Interviewer: The target is a DUF6883 domain-containing protein from Cytophagales: MRLPPPYLITESKLTGYLLKFRDQDDKSNYLGQAGYTLDNWELLLADLLRLVETNDAVLDKPSVYGQSYQVIGELTGPTGRKLSVKTIWMLDIDEEKTKFITLYPNK

The starting binder is a nanobody, numbered sequentially along its chain: QLQLVESGGGLVQAGGSMRLSCAASGSIINSFMGWHRQAPGKQRELVAAIFPSGIYYDDSVKGRFTISRDNTKNTVYLQMNSLKVEDTAVYYCARIGRGGEFLSIYWGQGTQVTVSS

Computed backbone of the complex, before any changes:
């Protein structure tokens, strides 16, 4: 099943979370292995939006605000290195919008 | 609301050149504009992008393809030189738009590029 558009990501998710170094639950070193940085955050945004549009979703867990889904796929970073990721999206039932939550390495 | 219309695709012999155009229905100033391609049986891949902080090219097209834009015509171009059979794909124009706090991507309909040997 494909998640319905529109697919939405906030800039703060990219520049304040995914690509910002954190002492705990840091994503930036992992994403940096493929060349994603704060200086090119638009490339990560574009690849996440392609990933959700072109890969099937599986049910993750329900919530009172919407249904959470997993979308597994590959990011191809600016260096050409590929990362297999599990992305988490929330389908907002009332607004019919698909919102990015987070990602993990897919092991 | 946001429209992207690709043009310029077609059949070309290997070693040849072709220019793709993508006309946007609104201003492209300070926008991410990209060209992606999808060959049969493969995932759609980013080929080139122009955005406020830079320009990106995939390694497979560096030195052969050039992305450019004309802000007065709201049009992005992909100049493709030294074309190879491996460049055969449907080429999609992409734009990242902002609606309030959220960013999203918009695609054109695609234009077929076929490179014959």
């Amino acid at each position: 099943m494909r998640l319905p558009p529109p697919y939405l990501i906030t800039e703060s998710k990219l520049t304040g979370y995914l690509l910002k170094f954190r002492d705990q639950d840091d994503k930036s070193n992992y994403l940096g292995q493929a060349g994603y940085t704060l200086d090119n955050w638009e490339l990560l945004l574009a690849d996440l939006l392609r990933l959700v549009e072109t890969n099937d979703a599986v049910l993750d867990k329900p919530s009172v605000y919407g249904q959470s889904y997993q979308v597994i796929g590959e990011l191809t970073g600016p260096t050409g290195r590929k990362l297999s990721v599990k992305t988490i999206w929330m389908l907002d039932i009332d607004e019919e919008k698909t919102k990015f939550i987070t990602l993990y390495p897919n092991k | 609301q946001l429209q992207l219309v690709e043009s310029g695709g077609g059949l070309v012999q290997a070693g040849g050149s072709m220019r793709l155009s993508c006309a946007a229905s609104g201003s492209i100033i300070n926008s991410f504009m990209g060209w992606h391609r999808q060959a049969p049986g493969k995932q759609r891949e980013l080929v080139a992008a122009i955005f406020p902080s830079g320009i990106y090219y995939d390694d497979s097209v560096k030195g052969r393809f050039t992305i450019s834009r004309d802000n007065t015509k709201n049009t992005v171009y992909l100049q493709m030189n030294s074309l190879k059979v491996e460049d055969t794909a449907v080429y999609y124009c992409a734009r990242i738009g902002r609606g309030g706090e959220f960013l999203s991507i918009y695609w054109g309909q695609g234009t077929q590029v076929t490179v014959s040997s």

Designer: All structures and binding effects here are computed predictions, not laboratory measurements.

Interviewer: True or false: isoleucine in place of Leu103, in the binder's CDR3 loop, would boost affinity.

Designer: False; predicted affinity drops sharply. Leu103 makes a backbone-to-backbone hydrogen bond with the target's Ile9 and rests against its Glu11, Trp41 and Leu45. With isoleucine, the binder has no reliable placement. The two side chains are the same size, so branching closer to the backbone may be what spoils the fit.

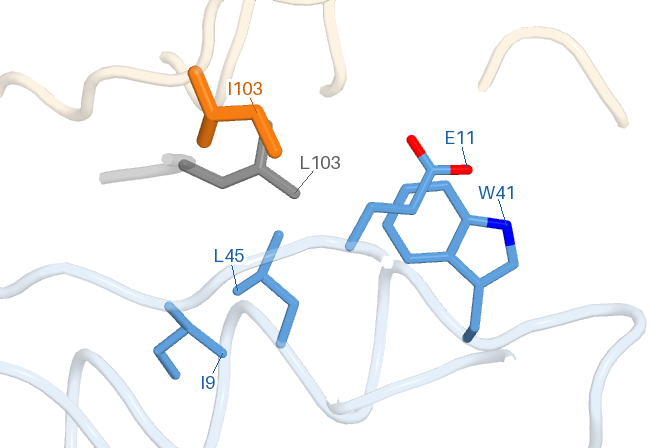
Isoleucine (orange) in place of Leu103 (gray) is laid onto the starting pose, with target Ile9, Glu11, Trp41 and Leu45 in blue. These views use one predicted model apiece and draw its polar contacts as dashes; the text goes by what most predictions agree on, which may be fewer bonds.

Interviewer: Is alanine in place of Ile96, also in CDR3, deleterious to binding?

Designer: Yes, it is predicted to be severely deleterious. Ile96 lies against Leu45 and Ala46 on a target helix. Alanine's lone methyl group probably cannot cover that hydrophobic patch, and no convincing complex emerges.

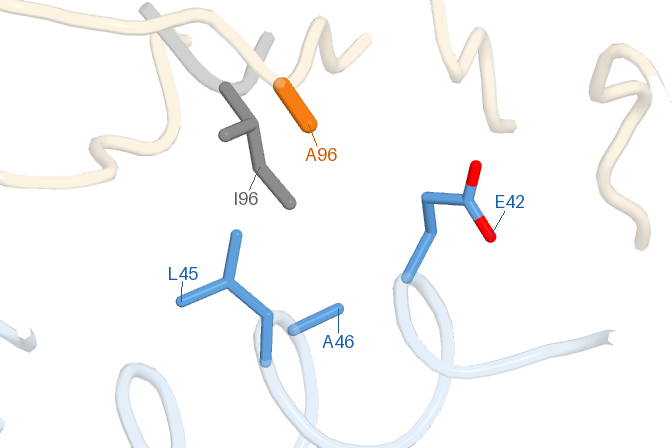
Alanine in place of Ile96 is shown with target Glu42, Leu45 and Ala46.

Interviewer: With leucine in place of Phe32, in CDR1, is binding tightened or loosened?

Designer: Greatly loosened, by the look of the prediction. Phe32 covers Glu42 and Ala46, a turn apart on that target helix. Leucine is hydrophobic too, yet the binder's position becomes uncertain, which suggests that the broad, flat ring matters.

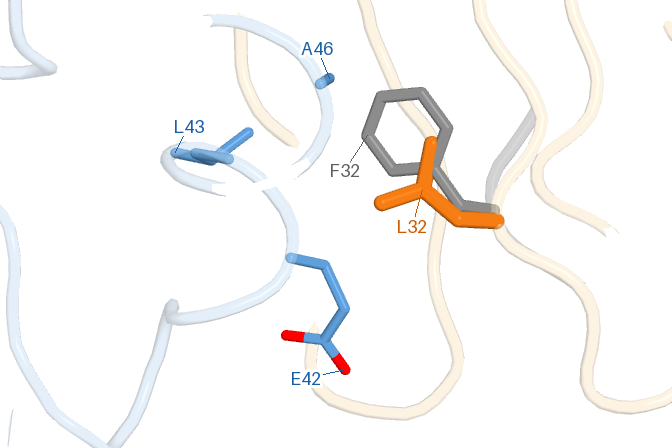
Leucine in place of Phe32 appears beside target Glu42, Leu43 and Ala46.

Interviewer: True or false: valine in place of the binder's Phe32 would raise affinity.

Designer: False; computed affinity falls a long way, and the variant has no dependable pose. Valine is shorter than leucine and presumably cannot span the target's Glu42 and Ala46 as the ring does.

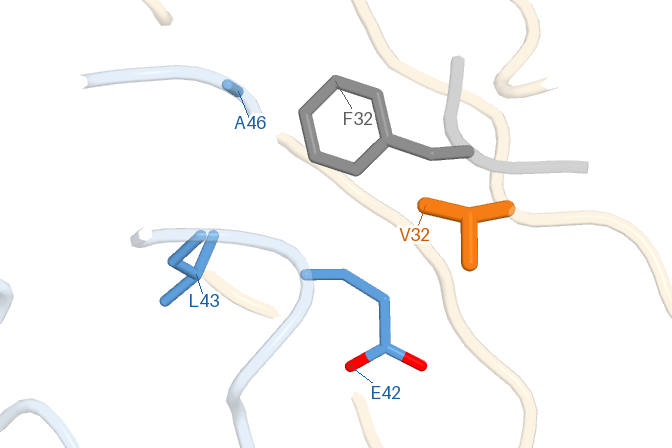
Valine in place of Phe32 is drawn with target Glu42, Leu43 and Ala46.

Interviewer: Is serine in place of Phe51, in CDR2, deleterious?

Designer: Yes, strongly so in the prediction. Phe51 leans on the target's Glu42 and Leu43, where a ring can cover both the leucine and the glutamate's carbon stem. Small, polar serine likely gives up that cover, and the binder cannot be placed with confidence.

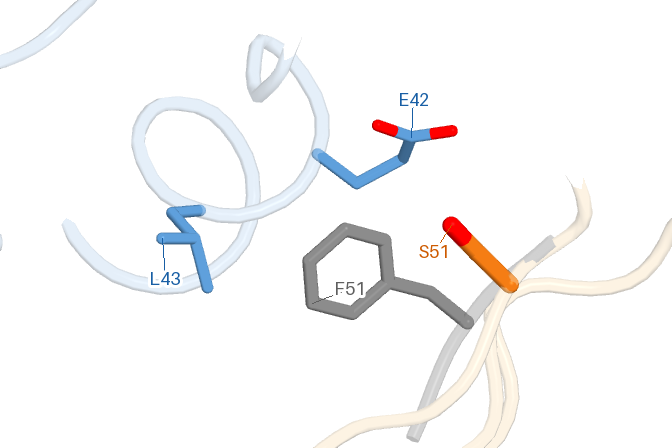
Serine in place of Phe51 is shown near target Glu42 and Leu43.

Interviewer: Does isoleucine in place of Phe102, in CDR3, tighten or loosen binding?

Designer: It is expected to loosen it. Phe102 lies across the target's Leu8 and Lys99, both in strands, and Thr10 in a loop. Isoleucine leaves the docking unresolved, perhaps because a branched side chain matches this surface less well than a flat one.

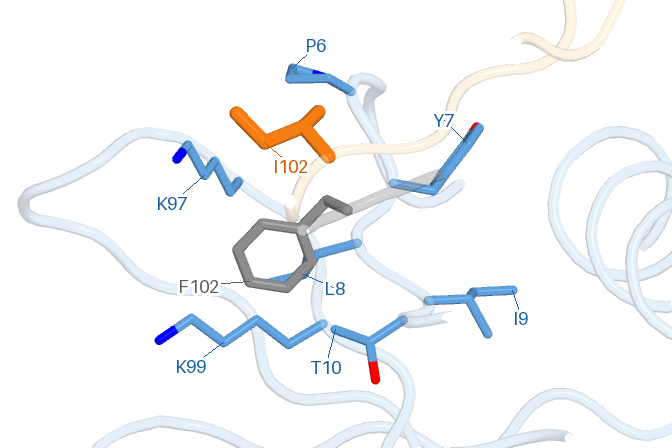
Isoleucine in place of Phe102 appears among target residues including Leu8, Thr10 and Lys99.

Interviewer: True or false: methionine in place of the binder's Phe32 would improve affinity.

Designer: False; modelled affinity goes down steeply. Methionine is long and flexible, but no trustworthy pose shows it taking over the contacts with the target's Glu42 and Ala46. Together with leucine and valine, it suggests that hydrophobicity alone is not enough here.

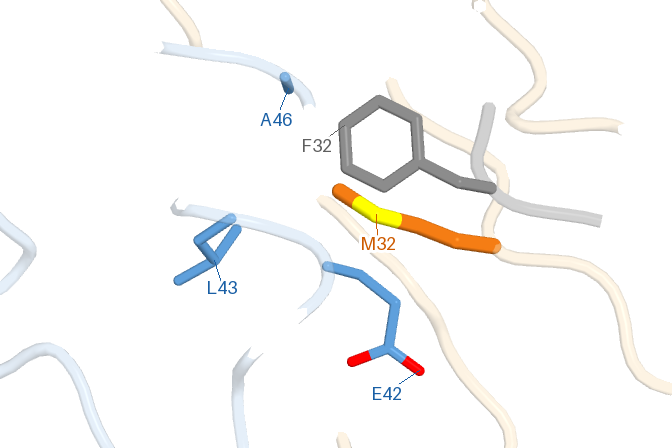
Methionine in place of Phe32 is shown with target Glu42, Leu43 and Ala46.

Interviewer: Is histidine in place of Glu101, in CDR3, deleterious?

Designer: No, it is predicted to be neutral. Either residue only grazes the target's Ile9, Thr10 and Glu11, which may be why removing the negative charge matters so little. With nothing gained, the working design keeps glutamate.

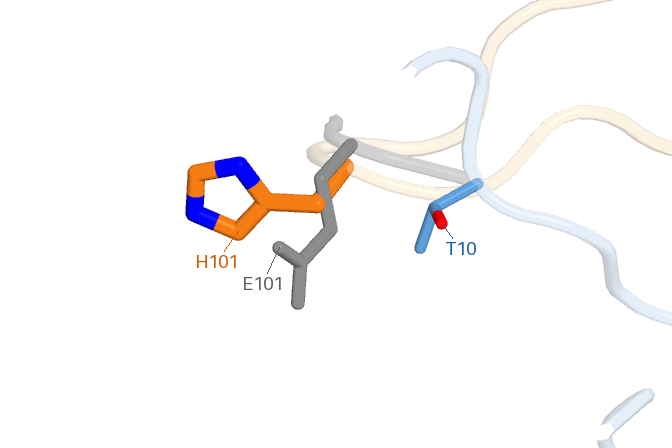
Histidine in place of Glu101 is drawn beside target Thr10.

Interviewer: With tyrosine in place of Ser53, in CDR2, is binding tightened or loosened?

Designer: Much loosened, going by the prediction. Ser53 hydrogen-bonds to the target's Glu42 and to the backbone of its Asp39. Tyrosine also has a hydroxyl, but on a bulky ring that may not fit here, and no clear binding arrangement emerges.

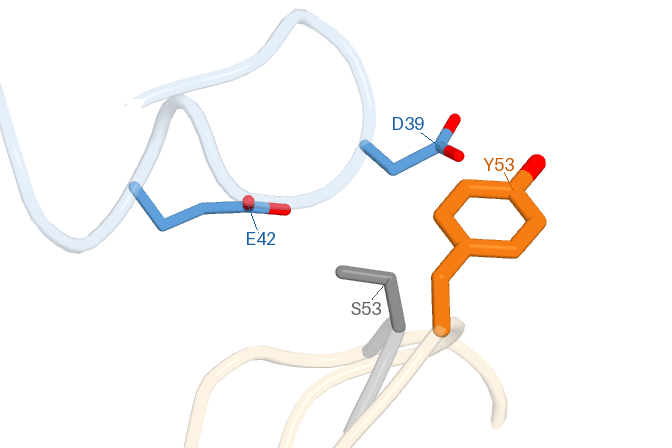
Tyrosine in place of Ser53 appears with target Asp39 and Glu42.

Interviewer: True or false: histidine in place of the binder's Phe102 would boost affinity.

Designer: False; predicted affinity stays level. Histidine keeps the contacts with the target's Leu8 and Thr10, though it loses Lys99. A smaller aromatic ring apparently serves where isoleucine does not. The working design retains phenylalanine.

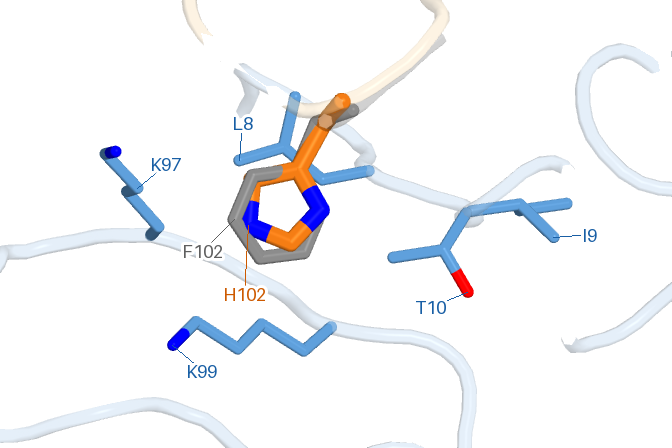
Histidine in place of Phe102 is shown with target Leu8, Ile9, Thr10, Lys97 and Lys99.

Interviewer: Is tryptophan in place of the binder's Ile96 deleterious?

Designer: Yes, the computed loss is large. Isoleucine's fit against the target's Leu45 and Ala46 gives way to an uncertain pose. Since alanine also fares badly, the space seems to suit a medium-sized side chain, with tryptophan probably crowding the helix.

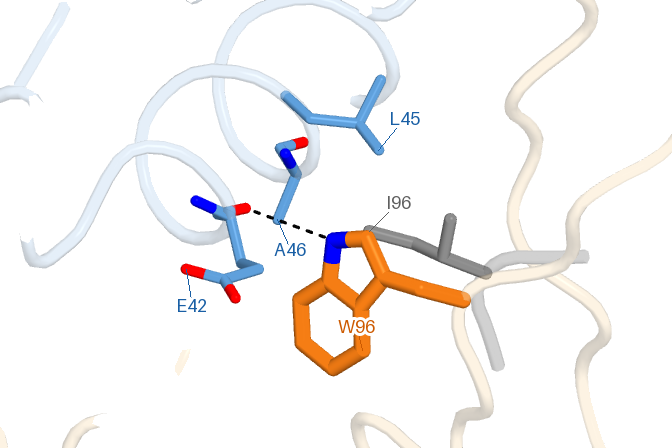
Tryptophan in place of Ile96 is drawn with target Glu42, Leu45 and Ala46.

Interviewer: Does serine in place of Arg98, in CDR3, tighten or loosen binding?

Designer: It loosens it, as modelled. Arg98 forms a salt bridge with the target's Glu11. Serine has neither the charge nor the reach for that, which may explain why the variant has no well-defined placement.

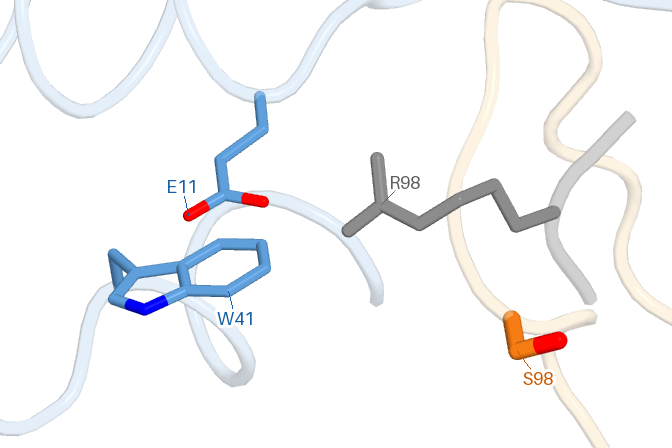
Serine in place of Arg98 appears near target Glu11 and Trp41.

Interviewer: True or false: lysine in place of the binder's Leu103 would increase affinity.

Designer: False; expected affinity is far lower, and no credible pose remains. The target's Glu11 might look like a partner for lysine, but leucine also nestles against the target's Trp41 and Leu45. Burying a charge among those hydrophobic groups is probably costly.

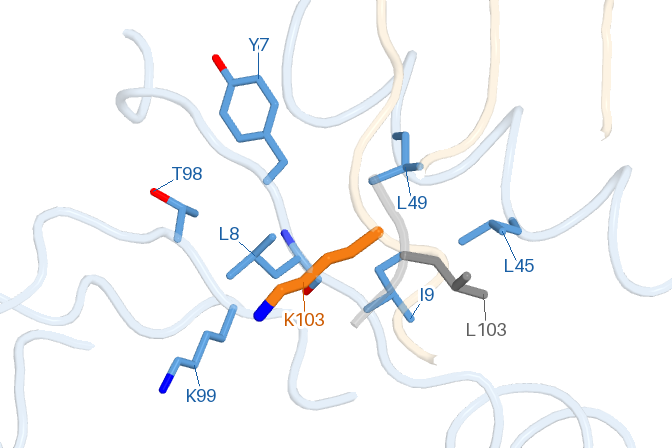
Lysine in place of Leu103 is laid onto the starting pose, among target residues including Ile9, Leu45 and Leu49.

Interviewer: Is leucine in place of Ile105, in CDR3, deleterious?

Designer: No; it is predicted to be advantageous, and it enters the working design. Isoleucine touches the target's Leu49, while leucine reaches Ala46 as well. The binder's Ile96 meanwhile trades its contact with Ala46 for one with the target's Glu42. Moving the branch outward seems to let the two side chains share the helix surface better.

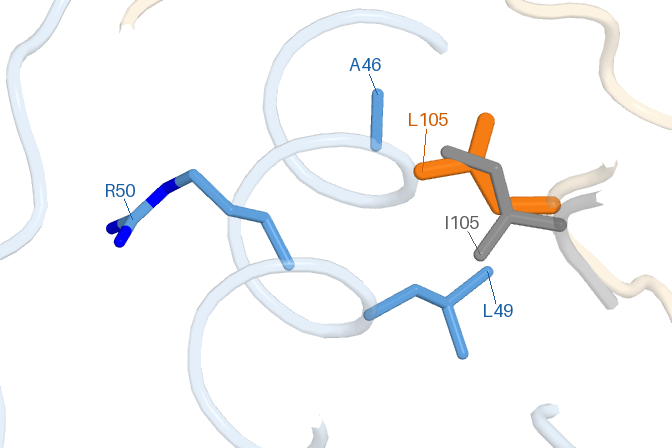
Leucine in place of Ile105 is shown with target Ala46, Leu49 and Arg50.

Interviewer: With tryptophan in place of the binder's Phe102, is binding tightened or loosened?

Designer: Tightened, by the look of the prediction, so this mutation is carried forward too. In the working design, phenylalanine already meets the target's Leu8, Ile9, Thr10 and Lys99, and tryptophan meets the same residues. The contacts alone don't explain the gain, though the larger ring may cover them more fully.

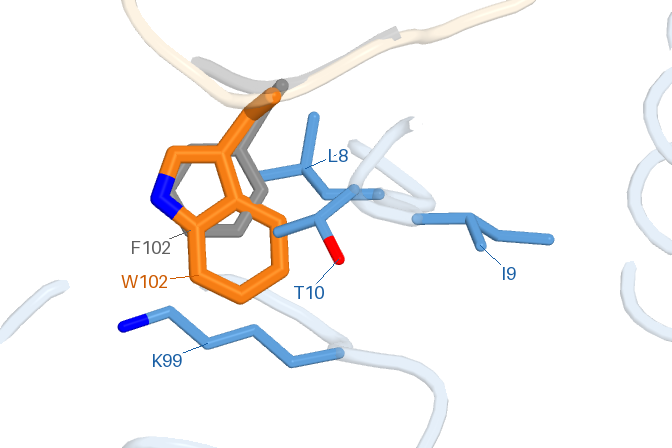
Tryptophan in place of Phe102 appears with target Leu8, Ile9, Thr10 and Lys99.

Interviewer: True or false: lysine in place of the binder's Arg98 would boost affinity.

Designer: False; computed affinity goes down. Lysine keeps the positive charge but loses the salt bridge with the target's Glu11 and makes no lasting contact of its own. Taken with serine, this points to a need for arginine's longer reach and forked, hydrogen-bonding tip.

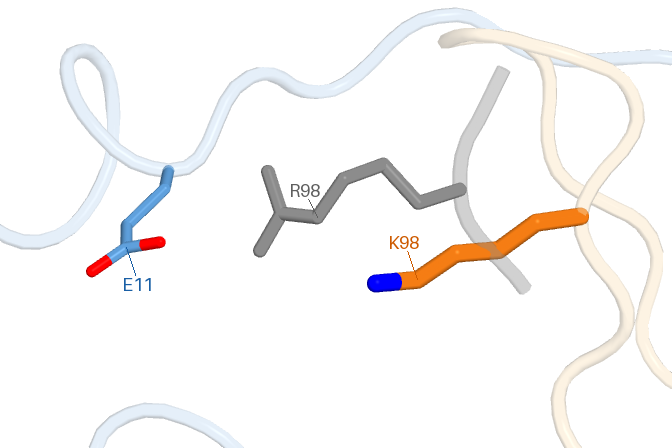
Lysine in place of Arg98 is drawn near target Glu11.

Interviewer: Is glycine in place of the binder's Ser53 deleterious?

Designer: No; it improves predicted binding and joins the working design. By this stage serine hydrogen-bonds only to the backbone of the target's Asp39, and glycine merely brushes Asp39 and Glu42, so the contacts don't account for the improvement. Glycine may let the loop settle more comfortably in a cramped spot, which would also fit the result with tyrosine.

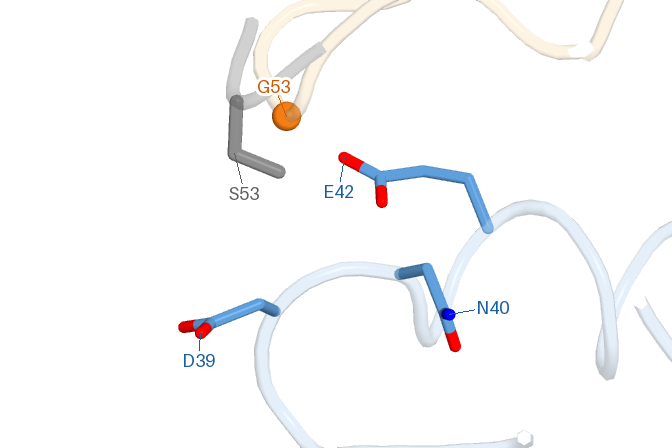
Glycine in place of Ser53 is shown with target Asp39, Asn40 and Glu42.

Interviewer: Does valine in place of the binder's Leu103 tighten or loosen binding?

Designer: It loosens it considerably in the prediction. Valine keeps the backbone hydrogen bond to the target's Ile9 and still touches Glu11 and Leu45, but no longer reaches Trp41. Elsewhere, the binder's Phe32 loses the target's Ala46, and the binder's Trp107 loses its hydrogen bond to the target's Glu53.

New contacts do not compensate: the binder's Gln43 and Ile96 meet the target's Thr54 and Trp41 respectively, and the binder's Arg44 forms a salt bridge with Glu53. Valine, like isoleucine, branches next to the backbone, so leucine's particular shape appears to matter.

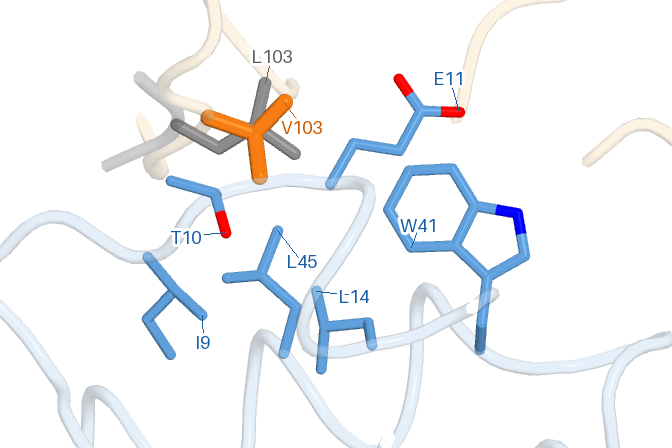
Valine in place of Leu103 appears among target residues including Ile9, Glu11, Trp41 and Leu45.

Interviewer: True or false: leucine in place of the binder's Trp102 would raise affinity.

Designer: False; predicted affinity falls sharply. Tryptophan spans the target's Leu8, Ile9, Thr10 and Lys99, whereas leucine holds only Leu8. The binder's Glu101 gains a backbone-to-backbone hydrogen bond with the target's Glu11 but loses its contact with Thr10. As with isoleucine, a side chain without a ring seems to cover this surface poorly, and tryptophan stays.

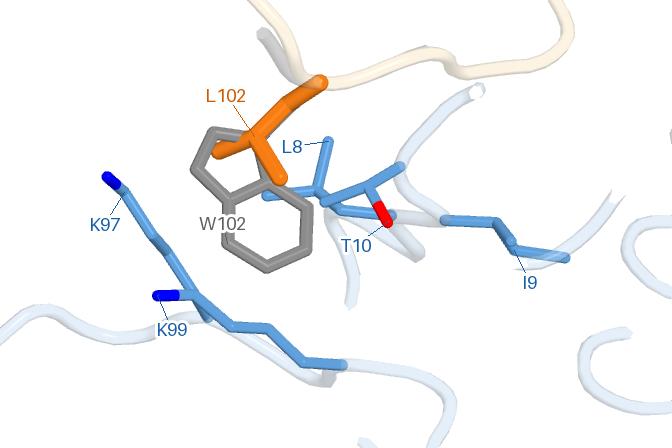
Leucine in place of Trp102 is drawn with target Leu8, Ile9, Thr10, Lys97 and Lys99.

Interviewer: Which variant comes out best overall?

Designer: The one combining leucine in place of Ile105, tryptophan in place of Phe102 and glycine in place of Ser53. It is predicted to bind far better than the starting nanobody, and its interface is modelled with confidence.

Its sequence is: QLQLVESGGGLVQAGGSMRLSCAASGSIINSFMGWHRQAPGKQRELVAAIFPGGIYYDDSVKGRFTISRDNTKNTVYLQMNSLKVEDTAVYYCARIGRGGEWLSLYWGQGTQVTVSS

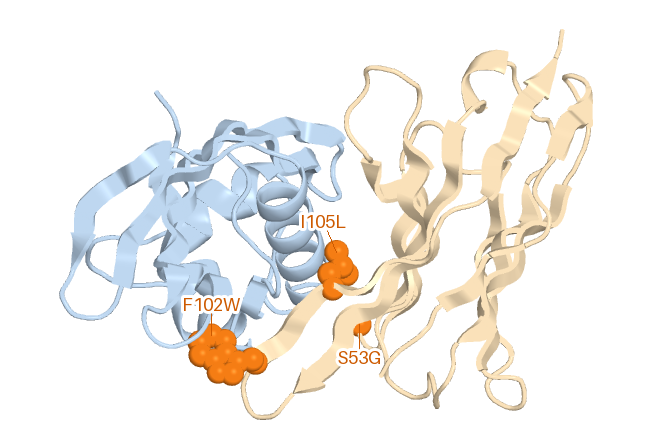
The whole final complex shows the target in pale blue and the binder in pale orange, with orange spheres marking the changes at Gly53, Trp102 and Leu105.

Interviewer: What does this target want from a binder?

Designer: The predictions favor well-fitted hydrophobic cover along the target's helix from Trp41 to Glu53. The binder's Phe32 and Phe51 supply rings, the first over the target's Glu42 and Ala46, the second over its Asn40, Glu42 and Leu43. The binder's Ile96 and Leu105 supply medium-sized side chains around the target's Leu45 and Leu49. The binder's Tyr56 meets the target's Leu43 and Pro78, and framework Trp107 meets its Arg50 and Glu53, though no variant tests those two positions.

Around the target's Leu8 to Glu11, they favor three features of CDR3. Position 102 does best with an aromatic ring, tryptophan above the others tried. Position 103 suits leucine, with its backbone paired to the target's Ile9 and its side chain against Trp41 and Leu45. Position 98 suits arginine, for the salt bridge to the target's Glu11. Over in CDR2, position 53 does best with glycine, even at the cost of a hydrogen bond.

They disfavor giving up the rings at binder positions 32, 51 and 102, adding bulk at 53, going very small or very large at 96, and putting a charge or a branch next to the backbone at 103. Even conservative mutations, such as lysine in place of Arg98, are predicted to weaken binding, so a side chain's shape seems to count here as much as its chemical class.